# Mutations in a minibinder against uncultured bacterium plasmid pRGI00069

The target was a protein from the uncultured bacterium plasmid pRGI00069.

Target sequence: MKQEQKYLEIRKNTVVKANDLIQKSRFSLSLQQQKVVLYLISQITPIDEDFKLYEFSIVEFCKVCGIDYDSGKNYADLKAAIKEIADKSVWIRLANGKQTLVRWIEKPYIDDNSGIVQIKLDADMKPYLLQLKENFTQYELLWTLNFKSKYTIRLYELVKSIHYHELDTYSREFELEELRRMLGAETYKTYQTFKVRVLEPAIEEINQYSDKNVSYEPIKNGRSVSKIRLTITTKDTLDRIKLQSEIEREFGLDQMTLWEEMESKGIV

Starting binder sequence: GEEERKLRKVLSELTELVLYYFFLELRGLITKERLSEFEKEYNELKEQFDKIDASGPIYEEAKKTFRKFKELLKEKREELNQ

Backbone model:
């Protein structure tokens, strides 16, 4: 019961990222690697002046993120994911047209006996993650937990980063090449493969599992698609609350703390 | 101002009521008696909301939420009466 309450609170943690990290970064992280990074970022609080040494158990991470923890496979996969994150970096495109290379994490430590992981975010990430005052995006970790495609996380963050007036309908056109780059999907060279393998599956997951609704329209230049128009709305309040409840139930969590809190406030 | 504060309070209470409704509904725990309690709480919040003199996107979203939740409670009432 008390551990389930902790997992509920962690899922409500806010991921906060600079828009440049969302829109102008280039990296090749798997779905699981991205979930590890989001989990770490969700531990940053608005008052933090520097990165902390973040600590979590592999079991805790799996429970929070809805990863079925079994006798060894998911443990080994998660260790490998942490190592690959540590070995990888992200190119970020700057306003002057140049690029800089930034690492995600430094010196992860894993205790195999306890399954405890200690990780510090790389200092070069501070401008993109710490004490952000403008041009940033925030969302609750819980909206990403059911995504099964790595492209869905990227598209969801892009959507959140451009939908400033969240109660309005918003549309924006993207050059096809630009959208492929923003989603890390440049290996899909044709519109048809990009559409079928990346765009439509990601949109479907966002619409099914998140606080947003997205649709798209291809825009042709002659016979070929040159642009994609995304149209974004925020799900209404009742639908968001229902979906949040469904996600929390699906992850095997007892929500009795929420019920007890509502009872103490006299709502029931 | 004062009207904005009242709106935020009513929205907070409505959000908690809707959360509790779905918590029970997804577990098959809505009875006729519990539904009556939700209908009562809805009416009390709606009465407070109707007295608020406000406008703008947040106010309009609140209006929509009240309307949709009322429809949801009505549908559940019909389901339970079958």

All structures and outcomes here were predicted by computation, and none was verified in the laboratory.

## Helix 1 and the adjoining loop

The first candidate carried F23Q in helix 1 of the binder, where Phe23 rested against the target's Gln255, Met256 and Trp259. It scored far below the starting design, which remained the working design. The complex could no longer be modelled with confidence, probably because a polar amide could not replace an aromatic ring on this largely nonpolar patch.

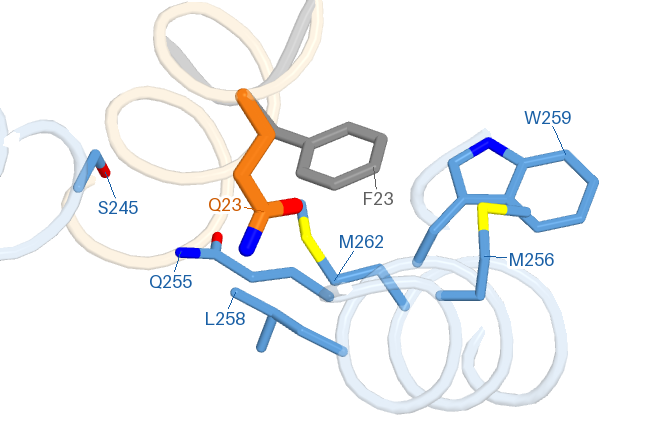
F23Q overlaid on the earlier pose, with the old side chain in gray, the new one in orange and target residues, including Gln255, Met256 and Trp259, in blue. Dashes in these pictures mark polar contacts in a single prediction; some don't hold up in repeat predictions, and the text doesn't count them.

Y20E replaced the binder's Tyr20, which hydrogen-bonded to target Trp259 and lay against that residue, Met262 and Val268. The result was a large predicted loss. No reliable binding arrangement emerged. Glutamate likely removed useful ring packing while bringing a charge among hydrophobic side chains.

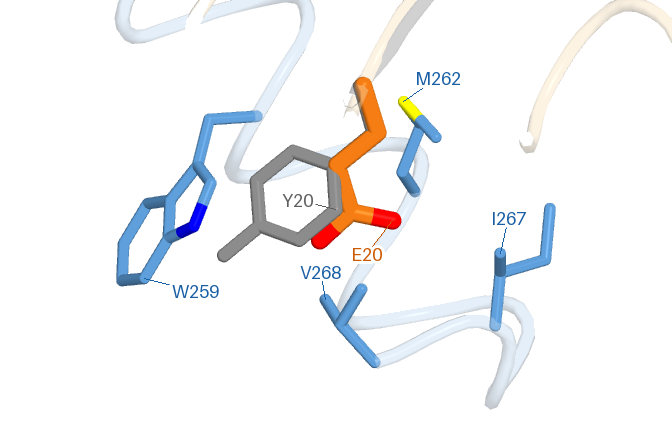
Y20E overlaid on the earlier pose, beside target Trp259, Met262, Ile267 and Val268.

L26Q altered a helix 1 leucine that touched the target's Ser245, Glu246 and Arg249 and hydrogen-bonded to Arg249 through its backbone. This candidate scored above the working design and took its place. Gln26 stayed against Ser245 and Glu246 and formed hydrogen bonds to Ser245 and the backbone of target Lys242. A polar side chain appeared to suit this polar stretch of helix, even though binder Tyr20 lost its packing against target Trp259.

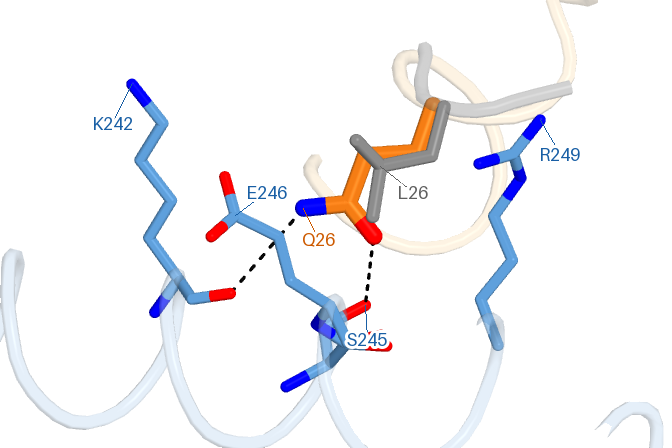
L26Q with target Lys242, Ser245, Glu246 and Arg249.

At the same position, Q26F exchanged the glutamine bonded to target Lys242 and Ser245 for an aromatic residue. The mutation was predicted to be harmful, so Gln26 stayed. Phe26 lay against Lys242, Ser245 and Glu246 without those hydrogen bonds. Together with the leucine result, this suggested that side-chain hydrogen bonding mattered more here than hydrophobic bulk.

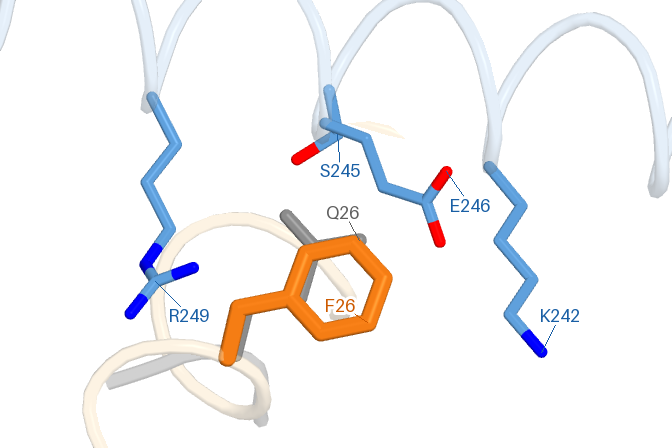
Q26F with target Lys242, Ser245, Glu246 and Arg249.

In the loop after helix 1, L29F enlarged a leucine that contacted target Trp259. The candidate scored below the working design. Phe29 still touched Trp259, but the binder's Phe23 no longer did, so the new ring may have competed with its neighbour for the same tryptophan.

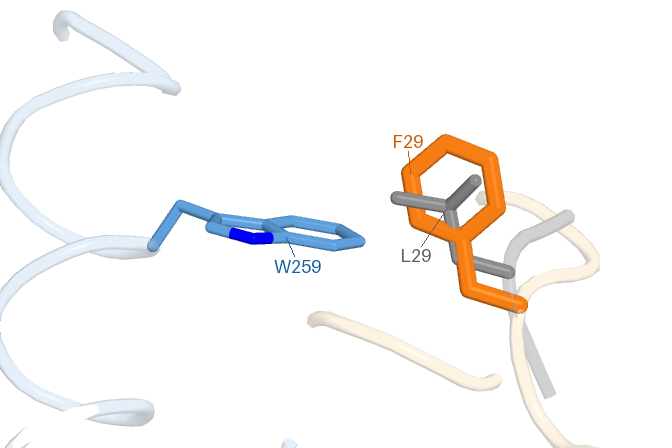
L29F beside target Trp259.

L11F lay earlier in helix 1, where Leu11 made no consistent contact with the target. It gave a predicted gain and joined L26Q in the working design. Phe11 reached target Thr237, and this extra packing was the likeliest source of the gain. It came despite binder Phe23 losing contact with target Gln255 and binder Glu16 approaching the similarly charged target Glu261.

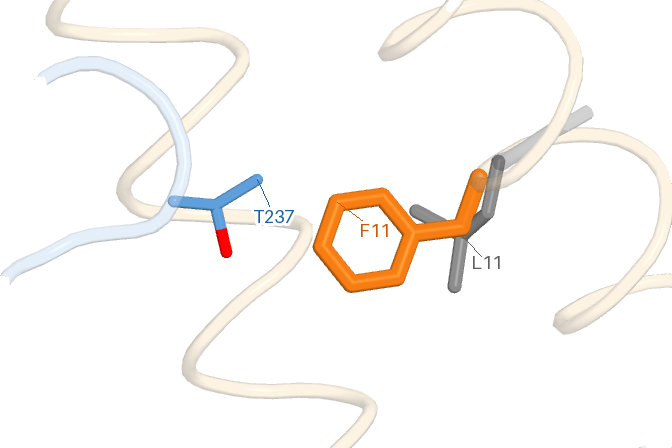
L11F beside target Thr237.

F11Y then added a hydroxyl to the ring that rested on target Thr237. This candidate scored far below the working design, which kept Phe11. The binder could not be placed confidently, leaving no contacts to explain the drop. One possibility was that the site accommodated a ring but offered neither room nor a bonding partner for its polar tip.

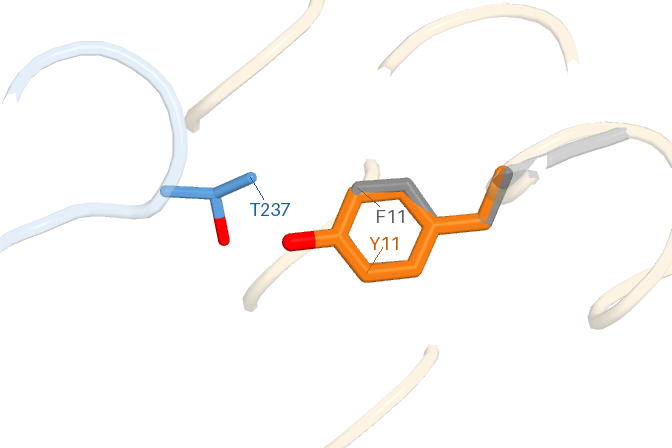
F11Y overlaid on the earlier pose, beside target Thr237.

L24K put a charge in place of the binder's Leu24, which sat against target Trp259, Met262 and Val268. The outcome was a predicted loss, and leucine was retained. Lys24 traded those contacts for a salt bridge with target Glu263, and the binder shifted. Its Arg34 also paired with Glu263, while its Leu19 and Tyr20 left target Leu258. The new charge pairs apparently did not make up for the lost hydrophobic packing.

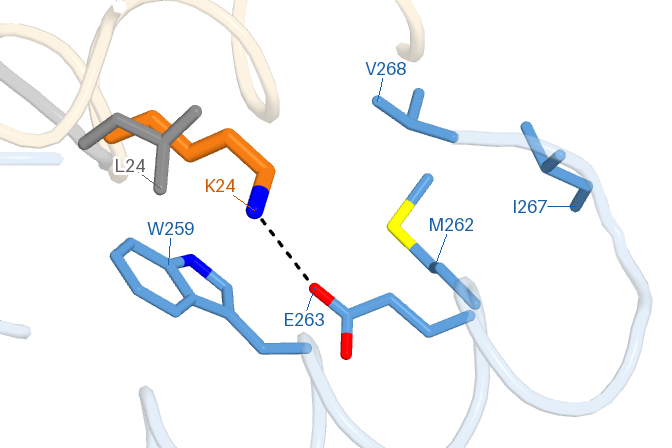
L24K with target Trp259, Met262, Glu263 and Val268.

L19R changed a helix 1 leucine that touched target Ile241 and Leu258. The mutation was predicted to be helpful and was carried forward with L11F and L26Q. Arg19 kept the Ile241 contact, lost Leu258 and lay near the positive charge of target Lys12, so its own contacts did not explain the gain. Binder Glu16 was no longer close to target Glu261, which may have eased a repulsion.

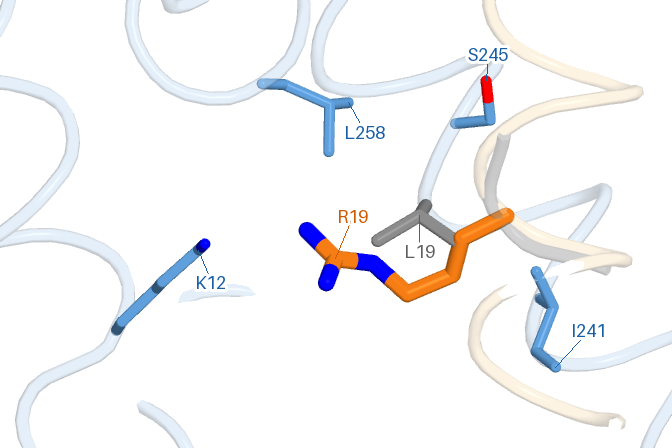
L19R with target Lys12, Ile241, Ser245 and Leu258.

## Charged side chains on helices 3 and 1

E61K reversed the charge of Glu61 in binder helix 3. That glutamate lay against target Asp236 and Thr237 and hydrogen-bonded to both the backbone and the side chain of Thr237. A large predicted loss followed, and the mutation was dropped. No dependable model of the complex was obtained. Lysine's charged amine cannot accept hydrogen bonds as a carboxylate does, so the attachment to Thr237 was probably broken.

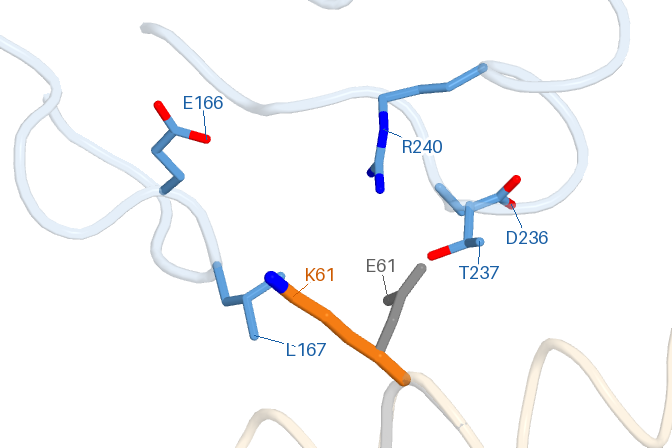
E61K overlaid on the earlier pose, near target Leu167, Asp236, Thr237 and Arg240.

At the end of helix 1, R27H replaced an arginine that leaned on target Arg249 and formed a salt bridge with target Asp254. It was predicted to be very harmful and was not kept. His27 still touched Arg249, but the salt bridge vanished and the binder moved, its Tyr20 leaving target Leu258 and Glu261 for Trp259. Histidine, shorter and mostly neutral, seemed unable to supply a charge pair that had helped position the helix.

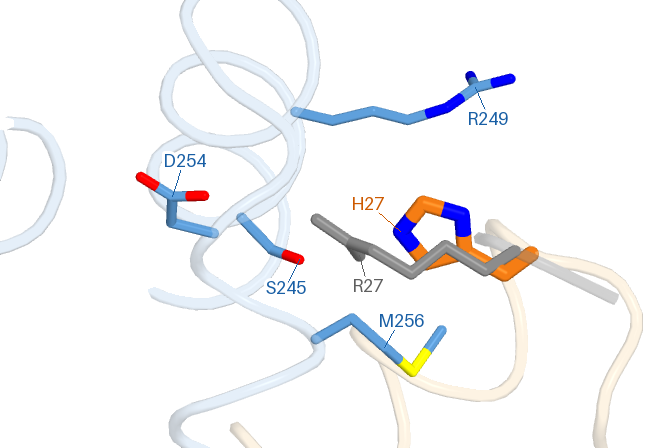
R27H with target Ser245, Arg249, Asp254 and Met256.

E61Y placed an aromatic residue where binder Glu61 touched target Asp236 and hydrogen-bonded to Thr237. The candidate scored far below the working design. Yet Tyr61 contacted target Leu167 and Thr237 and formed hydrogen bonds with Thr237, Arg240 and the backbones of Lys235 and Thr237. These contacts did not account for the loss, although the lysine and tyrosine results both pointed to a preference for glutamate's shape or negative charge.

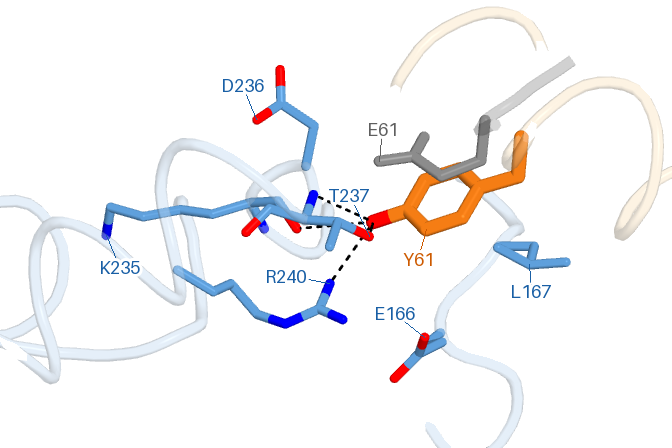
E61Y with target Leu167, Lys235, Asp236, Thr237 and Arg240.

## Packing along helices 3 and 2

T65L swapped a small polar residue in helix 3, in contact with target Thr237, for a larger hydrophobic one. This brought a predicted loss, and Thr65 stayed. Leu65 reached both Thr237 and Leu238 of the target. Elsewhere, binder Gln26 lost its hydrogen bond to the target's Lys242 backbone, and binder Leu24 and Glu37 parted from target Trp259 and Ile267, respectively. The added bulk may have disturbed the fit across the wider interface.

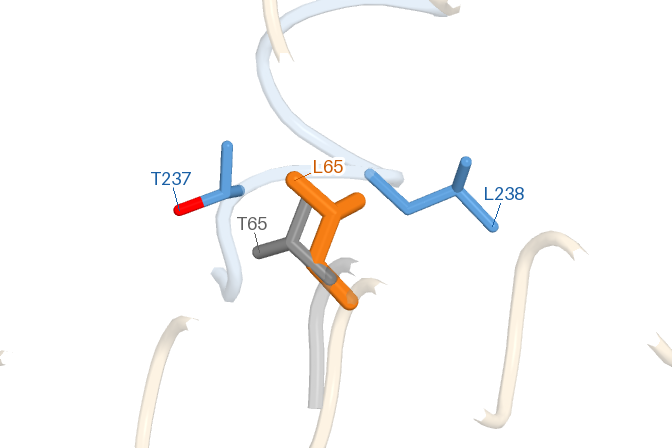
T65L beside target Thr237 and Leu238.

Further along helix 3, L72M changed a leucine that had no persistent target contact in the working design. The candidate scored about level with that design and was not adopted. Met72 reached target Leu238, but this contact from a flexible side chain apparently added little.

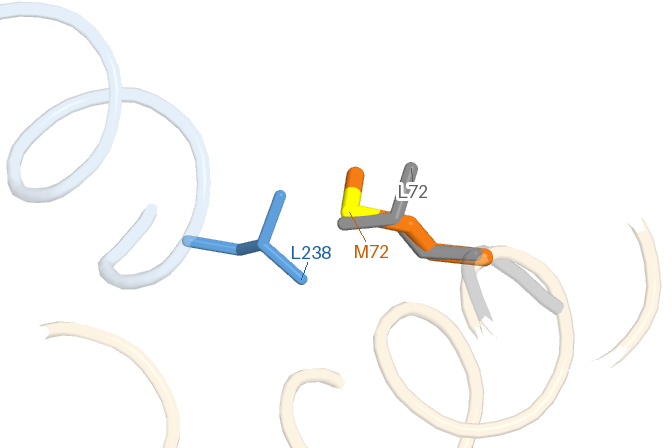
L72M beside target Leu238.

P57I replaced the proline near the start of helix 3, which touched target Leu167. It was predicted to be harmless but no better, so Pro57 remained. Ile57 held the same contact, suggesting that either nonpolar residue could serve. Binder Arg34 gained a hydrogen bond to the backbone of target Ile267, while binder Glu37 lost its contact with Ile267 and binder Leu24 left target Trp259.

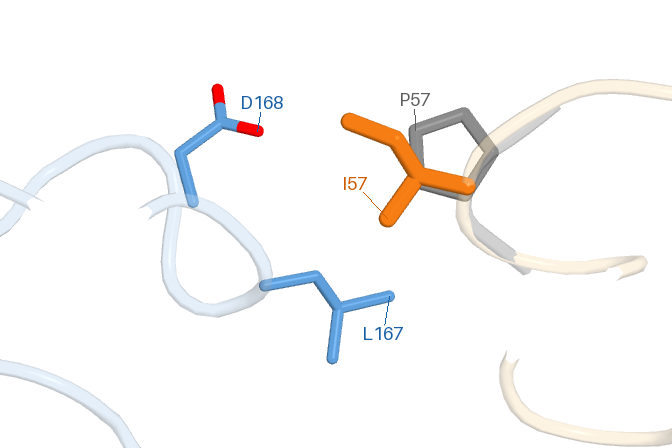
P57I beside target Leu167 and Asp168.

In helix 2, F38Y added a hydroxyl to the binder's Phe38, which rested on target Ile267. There was no clear predicted gain or loss, and the working design was unchanged. Tyr38 preserved the contact, presumably because the shared ring did the packing. Binder Glu16 and Tyr20 gained a salt bridge and a hydrogen bond, respectively, with target Lys265. These were perhaps offset by Glu16 nearing target Glu261 and binder Glu37 leaving Ile267.

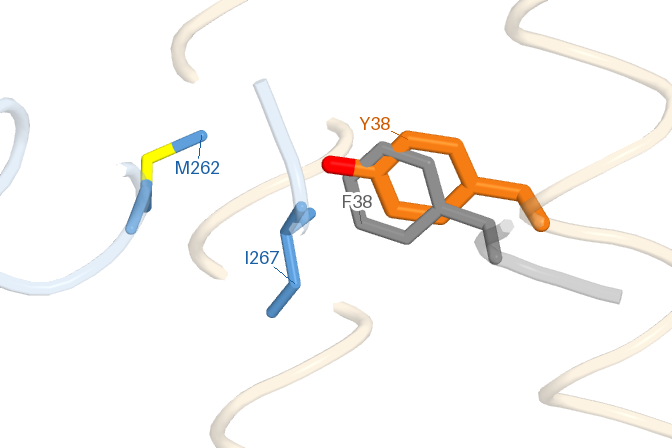
F38Y beside target Met262 and Ile267.

## The interface as a whole

The best design combined L11F, L19R and L26Q. It scored far above the starting design, and its interface was predicted with confidence.

Final binder sequence: GEEERKLRKVFSELTELVRYYFFLEQRGLITKERLSEFEKEYNELKEQFDKIDASGPIYEEAKKTFRKFKELLKEKREELNQ

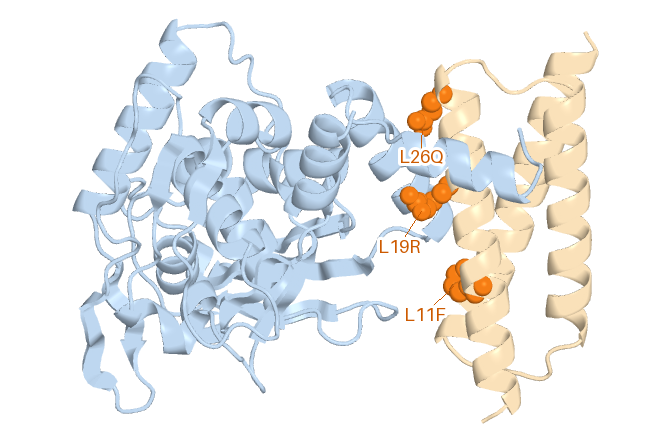
The whole final complex, with the target in pale blue, the binder in pale orange and the side chains that differ from the start as orange spheres.

The predictions favored a binder whose helix 1 laid aromatic and aliphatic side chains on the target's hydrophobic patch around Leu258, Trp259 and Met262. Binder Tyr20, Phe23 and Leu24 filled this role, supported by Leu29 in the loop, while Phe11 extended the packing to target Thr237. Binder Thr15, Val18 and Phe22 covered target Ile241 but were not varied. Beside them, arginine was preferred to leucine at position 19, for reasons that remained unclear.

The favored polar contacts were specific: a glutamine at binder position 26 bonding to target Ser245 and the nearby backbone, an arginine at 27 pairing with target Asp254, and a glutamate at 61 bonding to target Thr237. Binder positions 38, 57 and 72 each tolerated the replacement tried.

The changes predicted to be worth avoiding were polar or charged replacements at binder positions 20, 23 and 24, a ring hydroxyl at 11, hydrophobic residues at 26, extra bulk at 29 or 65, and the loss of Arg27 or Glu61. A new local contact did not assure a predicted gain, particularly when existing contacts were lost elsewhere.